Reading a binder against a dienelactone hydrolase domain, one swap at a time

The target is a dienelactone hydrolase domain-containing protein from Pseudoalteromonas, and the binder is a 90-residue minibinder.

Target sequence: MVTLIVSDIYGHTANLDAFANELVGDIVICSPYETKQSIRQRNEEDVYAQFVNSVGHDNYMSKVERAIVSHRPQLVIAFSAGASAAWRAIANIQTNLPAKLIGFYPGQIRNYIDVQPKCQVDLLFPQQEAHFELTPVIQVLKKMNNVSCTRTRYNHGFMNALSNQFNKYAYLHYTHLCEQQIVMLQHSHEQEKLEV

Starting binder sequence: MPRKFKSVKDKYEFAQDIFDEVEEMIEESNDDKGFKKMLKIVKKRAKKFTRYIKKEAKKKKMSKEEKLFFKLLNKAFSRLFLMLIIKLQE

Every structure and every outcome below comes from computation, not from a lab bench, so any of the predicted effects on binding may be mistaken.

1. The first step makes two swaps in the starting design, which is the first incumbent, or best design so far: E13R/R79Q. The complex formed by the target and the binder bearing E13R/R79Q is predicted to be much looser than with the incumbent. E13, on the binder's first helix, has no steady contact with the target. R79, on the third helix, has plenty: salt bridges to the target's E22 and E179, a hydrogen bond to the backbone of E22, and packing against H176. With both swaps in, the model can't settle on a placement for the binder. Glutamine has no charge to offer those two acids, a likely part of the problem, though the pair isn't separated here.

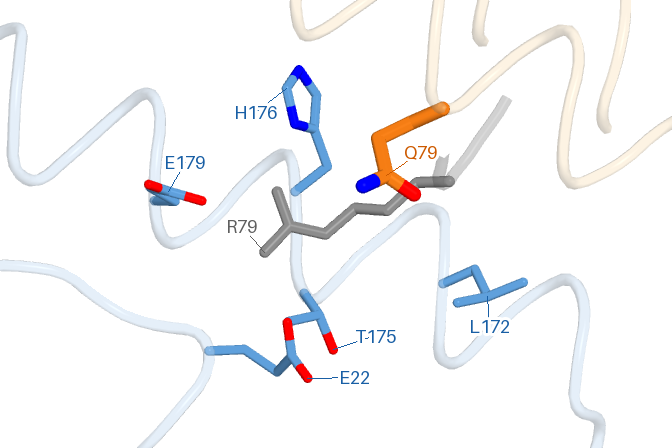
Close-up of R79Q with the target's E22, L172, T175, H176 and E179; the old side chain is gray, the new one orange and the target's residues blue. The close-ups each come from a single predicted structure, whose polar contacts are dashed; some don't hold up in repeat predictions, and the text doesn't count them.

2. Next comes M83E, alone, on the third helix. In the M83E variant, the interaction with the target is predicted to be severely weakened. M83 packs against the target's Y169, L172 and H173 in the incumbent, and with glutamate there the predicted docking falls apart. The likely reason is that a charged side chain is a poor replacement for a greasy one pressed against a leucine and two aromatic rings.

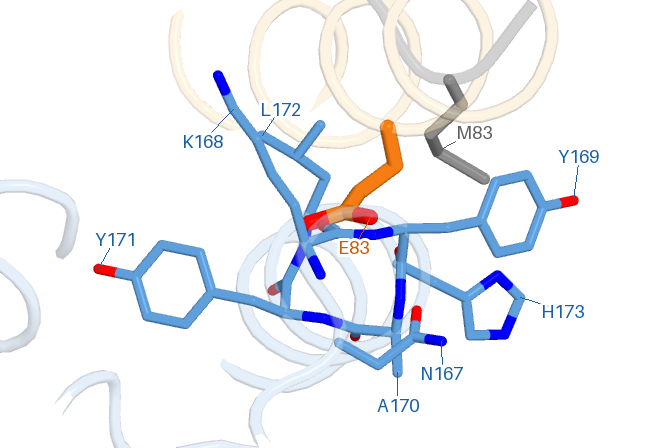
Close-up of M83E, laid onto the earlier design's pose, with the target's Y169, L172 and H173 among the residues drawn.

3. The same position now gets the opposite charge: M83R. Think of M83R as a predicted downgrade to binding, and a large one. The incumbent's methionine still has Y169, L172 and H173 of the target to pack on, while the arginine variant gives no dependable pose. Since negative and positive charges do equally badly here, the trouble is probably charge itself in a nonpolar contact, rather than its sign.

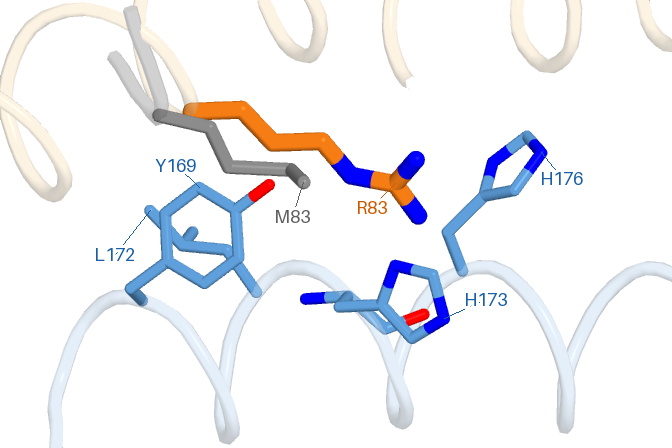
Close-up of M83R, laid onto the earlier design's pose, with the target's Y169, L172, H173 and H176.

4. This step pairs two swaps on the third helix, R79M/L82V. It is worth a look, because it is predicted to impair binding to the target badly. In the incumbent, R79 holds the target's E22 and E179 while L82 packs on L172. In the variant, neither contact can be read with any confidence. Methionine is about as long as arginine's carbon chain but carries no charge, so the loss of the salt bridges is a plausible cause. Valine is also smaller than leucine, and the step can't say how much that matters.

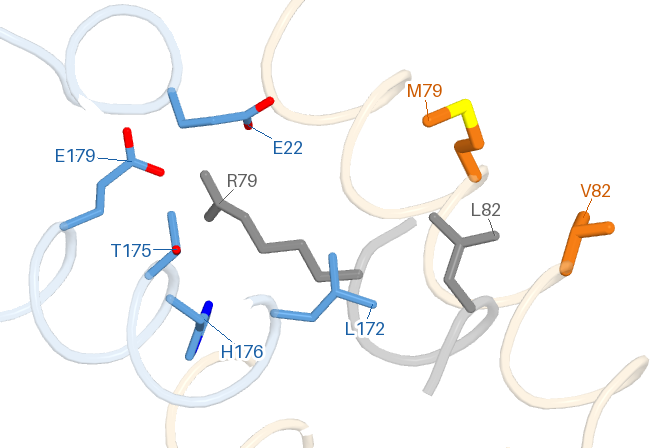
Close-up of R79M and L82V, laid onto the earlier design's pose, with the target's E22, L172, T175, H176 and E179.

5. Mutant: K9R/F19L, both on the first helix; predicted classification: strongly affinity-reducing. K9 packs on the target's H187, and F19 packs on H173 and H176. After the swaps, the binder has no trustworthy seat on the target. K9R keeps the positive charge, whereas F19L gives up an aromatic ring that sits against two histidines. That makes F19L the likelier culprit, but only as an inference, since the two arrive together.

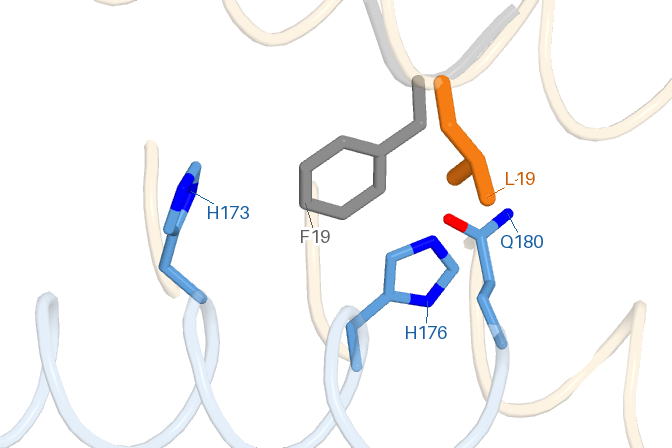
Close-up of F19L, laid onto the earlier design's pose, with the target's H173, H176 and Q180.

6. Here Y12F/R79Q is examined. Binding to the target is predicted to be greatly diminished by it. Y12, on the first helix, packs on the target's Q180 and V183, and phenylalanine would keep the ring while dropping the hydroxyl. R79 again gives up its charge, and with it the means to pair with E22 and E179. The modelled complex loses its defined arrangement. The lost charge is the larger chemical change, so it is the more likely cause, but Y12F is not cleared.

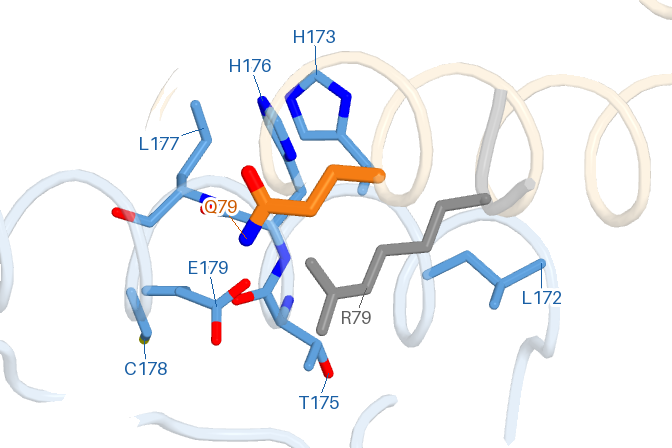
Close-up of R79Q, laid onto the earlier design's pose, with the target's E22-facing partner E179 and nearby L172, H173, T175 and H176 among the residues drawn.

7. F19S is a single swap on the first helix. The complex formed by the target and the binder bearing F19S is predicted to be far looser than with the incumbent. F19 packs on the target's H173 and H176, and with serine in its place the prediction offers no reliable pose. Serine is small and polar, so it probably can't fill the space of a phenylalanine ring. With no second swap to share the blame, this step ties the loss to position 19 itself.

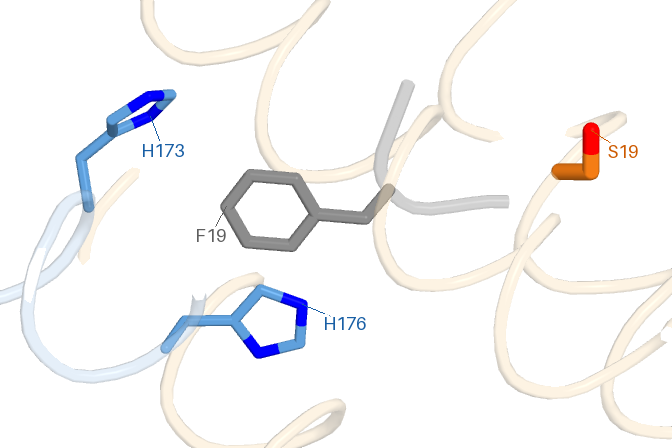
Close-up of F19S, laid onto the earlier design's pose, with the target's H173 and H176.

8. The next step joins one swap from each helix, K9R/L72M. In the K9R/L72M variant, the interaction with the target is predicted to be weakened, plainly though not drastically. M72 packs on the same target residues as L72 did: V24, E179 and V183. R9, however, no longer has the steady contact with H187 that K9 had. That is a small change, and the contacts don't fully explain the result or show which swap is responsible.

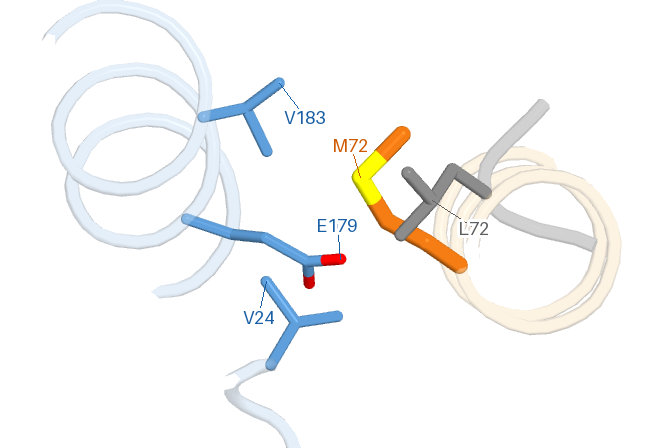
Close-up of L72M with the target's V24, E179 and V183.

9. E23L changes one residue in the middle of the first helix. Think of E23L as a predicted upgrade to binding, of clear but not dramatic size. E23 hydrogen-bonds to the target's H173 and packs on it; L23 gives up the hydrogen bond and keeps the packing. Elsewhere, the binder's L68 now packs on V24. A nonpolar side chain probably suits this packed spot better than a charged one. E23L is carried forward, and the design bearing it is the new incumbent.

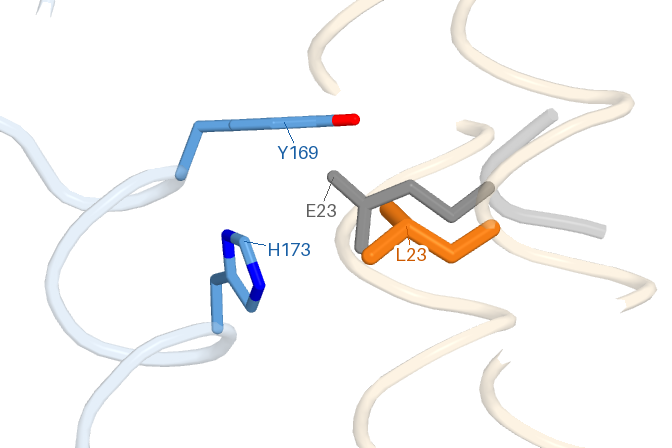
Close-up of E23L with the target's Y169 and H173.

10. Back at the start of the first helix, the step is K9S. It is worth a look, because it isn't predicted to move binding to the target noticeably. K9 packs on H187 in the incumbent, while the shorter S9 only grazes M184 and H187. L68 also loses its packing on V24. Neither loss seems to cost much, which suggests that the lysine's contact is a minor one at the edge of the interface. The swap is not kept.

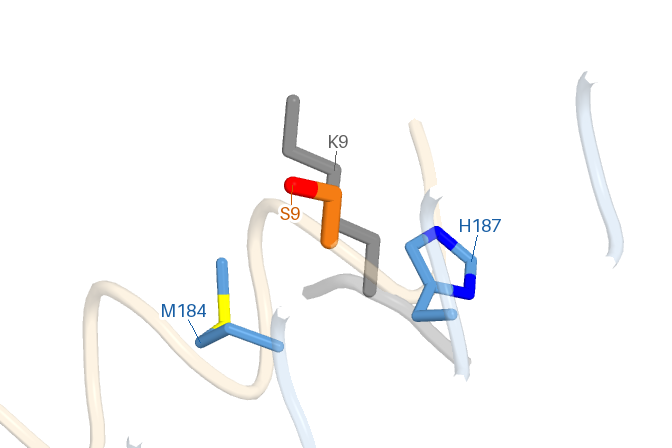
Close-up of K9S with the target's M184 and H187.

11. Mutant: L72Q/R79Y, both on the third helix; predicted classification: strongly affinity-reducing. In the incumbent, L72 packs on the target's E179 and V183, and R79 bridges E22 and E179 while also packing on L172 and H176. The variant yields no pose worth reading. Tyrosine brings a ring but no positive charge for the two acids, and glutamine puts a polar group where a nonpolar one was. Either could be to blame, or both.

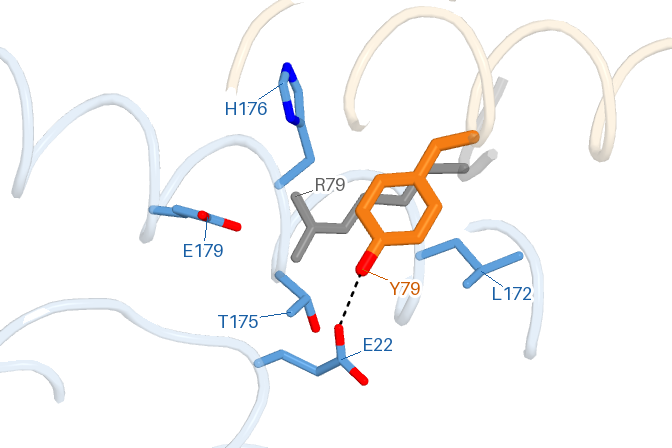
Close-up of R79Y with the target's E22, L172, T175, H176 and E179.

12. Here L72A/R79K is examined. Binding to the target is predicted to be greatly diminished by it. This pair is instructive because K79 keeps the positive charge, yet the binder's placement is still lost. Alanine at 72 is much smaller than leucine and probably leaves the packing on E179 and V183 thin. Whether lysine could stand in for R79 beside an intact L72 remains open.

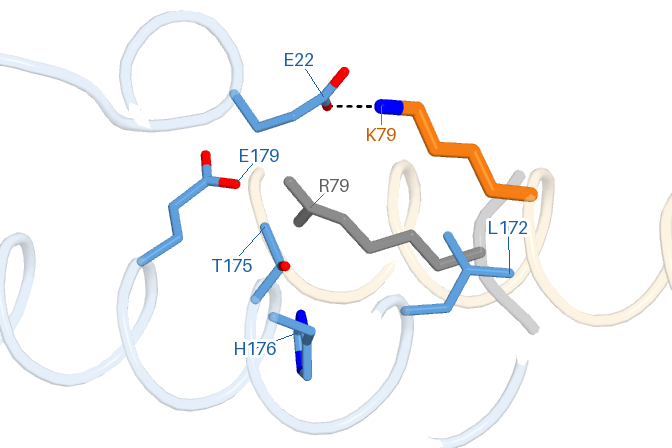
Close-up of R79K with the target's E22, L172, T175, H176 and E179.

13. K75H/R79M alters two neighbors on the third helix. The complex formed by the target and the binder bearing K75H/R79M is predicted to be much looser than with the incumbent. K75 and R79 do similar work: each forms a salt bridge with the target's E179 and a hydrogen bond to the backbone of E22. Histidine is shorter than lysine and often uncharged, and methionine is never charged, so the likely loss is positive charge facing an acidic patch. The model finds no firm binding mode.

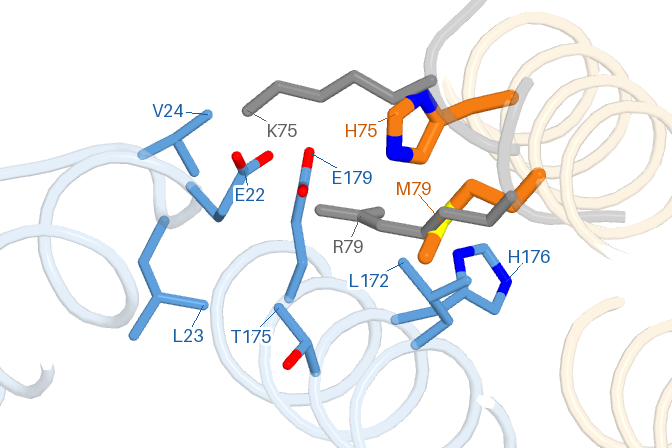
Close-up of K75H and R79M with the target's E22, V24, L172, H176 and E179 among the residues drawn.

14. M83I/I86L trades nonpolar residues for other nonpolar residues. In the M83I/I86L variant, the interaction with the target is predicted to be severely weakened. M83 packs on the target's Y169, L172 and H173, and I86 on K168 and Y169; afterwards, no arrangement stands out. Polarity barely changes, so side-chain shape is the likelier issue. The step doesn't reveal which of the two positions is the fussier.

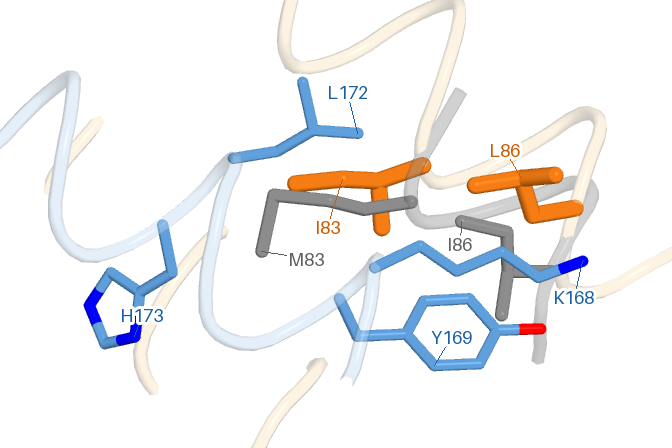
Close-up of M83I and I86L with the target's K168, Y169, L172 and H173.

15. R79F/M83Q puts an aromatic residue at 79 and a polar one at 83. Think of R79F/M83Q as a predicted downgrade to binding, again a large one. The incumbent's R79 contacts E22, L172, H176 and E179 of the target, and its M83 contacts Y169, L172 and H173. With both replaced, the predicted complex has no stable form. The swaps probably put the wrong polarity in both places, removing charge beside acids and adding a polar group among nonpolar contacts.

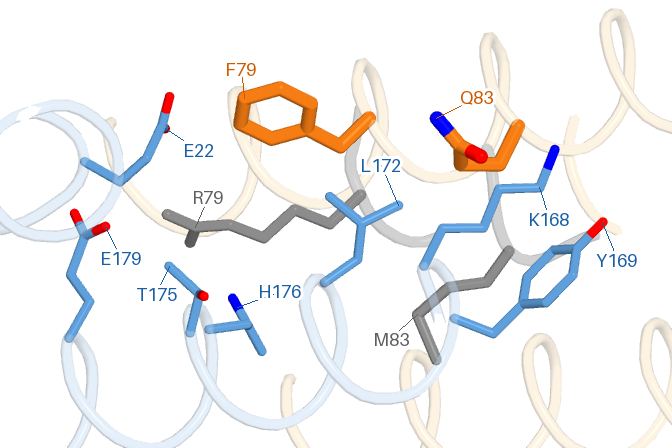
Close-up of R79F and M83Q with the target's E22, Y169, L172, H173-side neighbor H176 and E179 among the residues drawn.

16. K75H/R79Q revisits the two basic residues of the third helix. It is worth a look, because it is predicted to impair binding to the target heavily. The incumbent's K75 and R79 both reach the target's E22 and E179, and once they are replaced the pose can't be trusted. As before, weaker positive charge opposite two acids is the plausible reason, and the shares of the two swaps stay unknown.

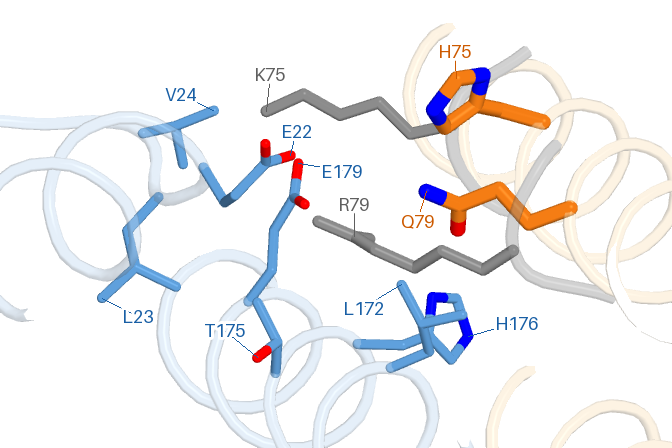
Close-up of K75H and R79Q with the target's E22, V24, L172, H176 and E179 among the residues drawn.

17. Mutant: E27H/L68A, one swap on each helix; predicted classification: strongly affinity-enhancing. E27 hydrogen-bonds to the target's Y169 and packs on it. H27 instead packs on R153 and Y154 and hydrogen-bonds to Y154, where an aromatic, polar side chain seems a good match. L68 loses its packing on V24, and A68 makes only a faint contact with V183. Around them, the binder's E24 gains a salt bridge with R153, L72 also packs on H176 and Q180, and K9 lets go of H187. The two swaps share the credit. Both are carried forward with E23L in the new incumbent.

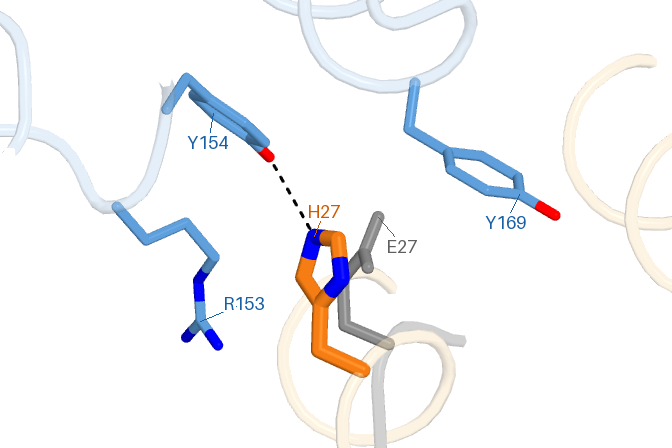
Close-up of E27H, with the old binder laid onto the new pose, and the target's R153, Y154 and Y169.

18. A76L/I86L works on the third helix. Here A76L/I86L is examined, and binding to the target is predicted to be diminished by it, to a plain but not extreme degree. L76 still packs on the target's H176, as A76 did, but L86 keeps K168 and loses Y169. Q16 gains packing on L177, while L72 loses V183 and R79 loses L172. The lost packing probably outweighs the gain, though the swaps can't be judged separately. Neither is kept.

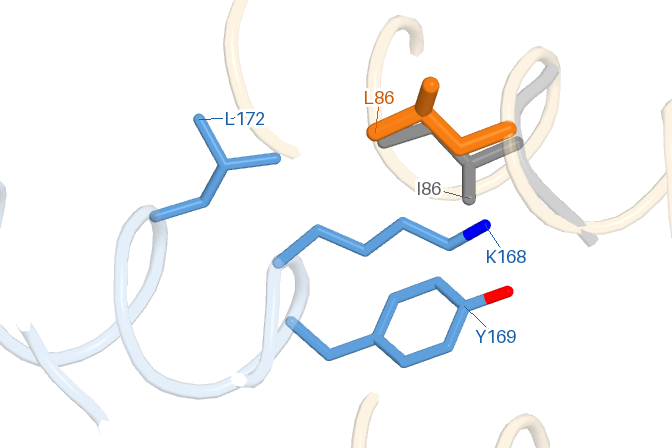
Close-up of I86L with the target's K168, Y169 and L172.

The overall best is therefore the design from step 17, the starting binder with E23L/E27H/L68A, predicted to bind far better than the start.

Final binder sequence: MPRKFKSVKDKYEFAQDIFDEVLEMIHESNDDKGFKKMLKIVKKRAKKFTRYIKKEAKKKKMSKEEKAFFKLLNKAFSRLFLMLIIKLQE

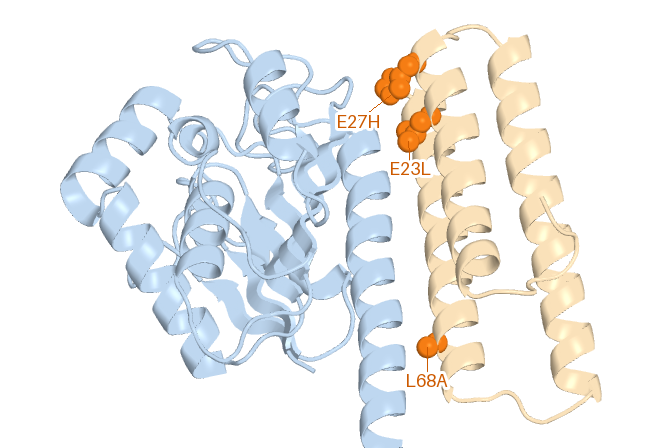
The whole final complex, with the target in pale blue, the binder in pale orange, and the side chains at E23L, E27H and L68A as orange spheres.

What does this target want from a binder? The predictions favor two helices lying against its helical surface, with nonpolar side chains in the middle and charge kept for particular partners. The clearest lessons come from single swaps. Position 19 wants a large aromatic residue against H173 and H176, and serine fails there. Position 83 wants an uncharged, nonpolar side chain against Y169, L172 and H173; methionine is the only residue that holds up, and either charge is ruinous. Position 23 favors leucine over glutamate, while position 9 tolerates serine.

Other lessons carry more doubt, because the swaps came in pairs. R79 and K75 face the target's E22 and E179, and the predictions favor leaving both alone. Every step that replaced R79 lost the pose, even with lysine, but always alongside another swap. Leucine at 72 and isoleucine at 86 also look best kept, with the same caution. Histidine at 27, beside R153 and Y154, and alanine at 68 are favored as a pair. The things to avoid are charge in the nonpolar center, small or polar replacements for its large side chains, and the loss of positive charge opposite E22 and E179.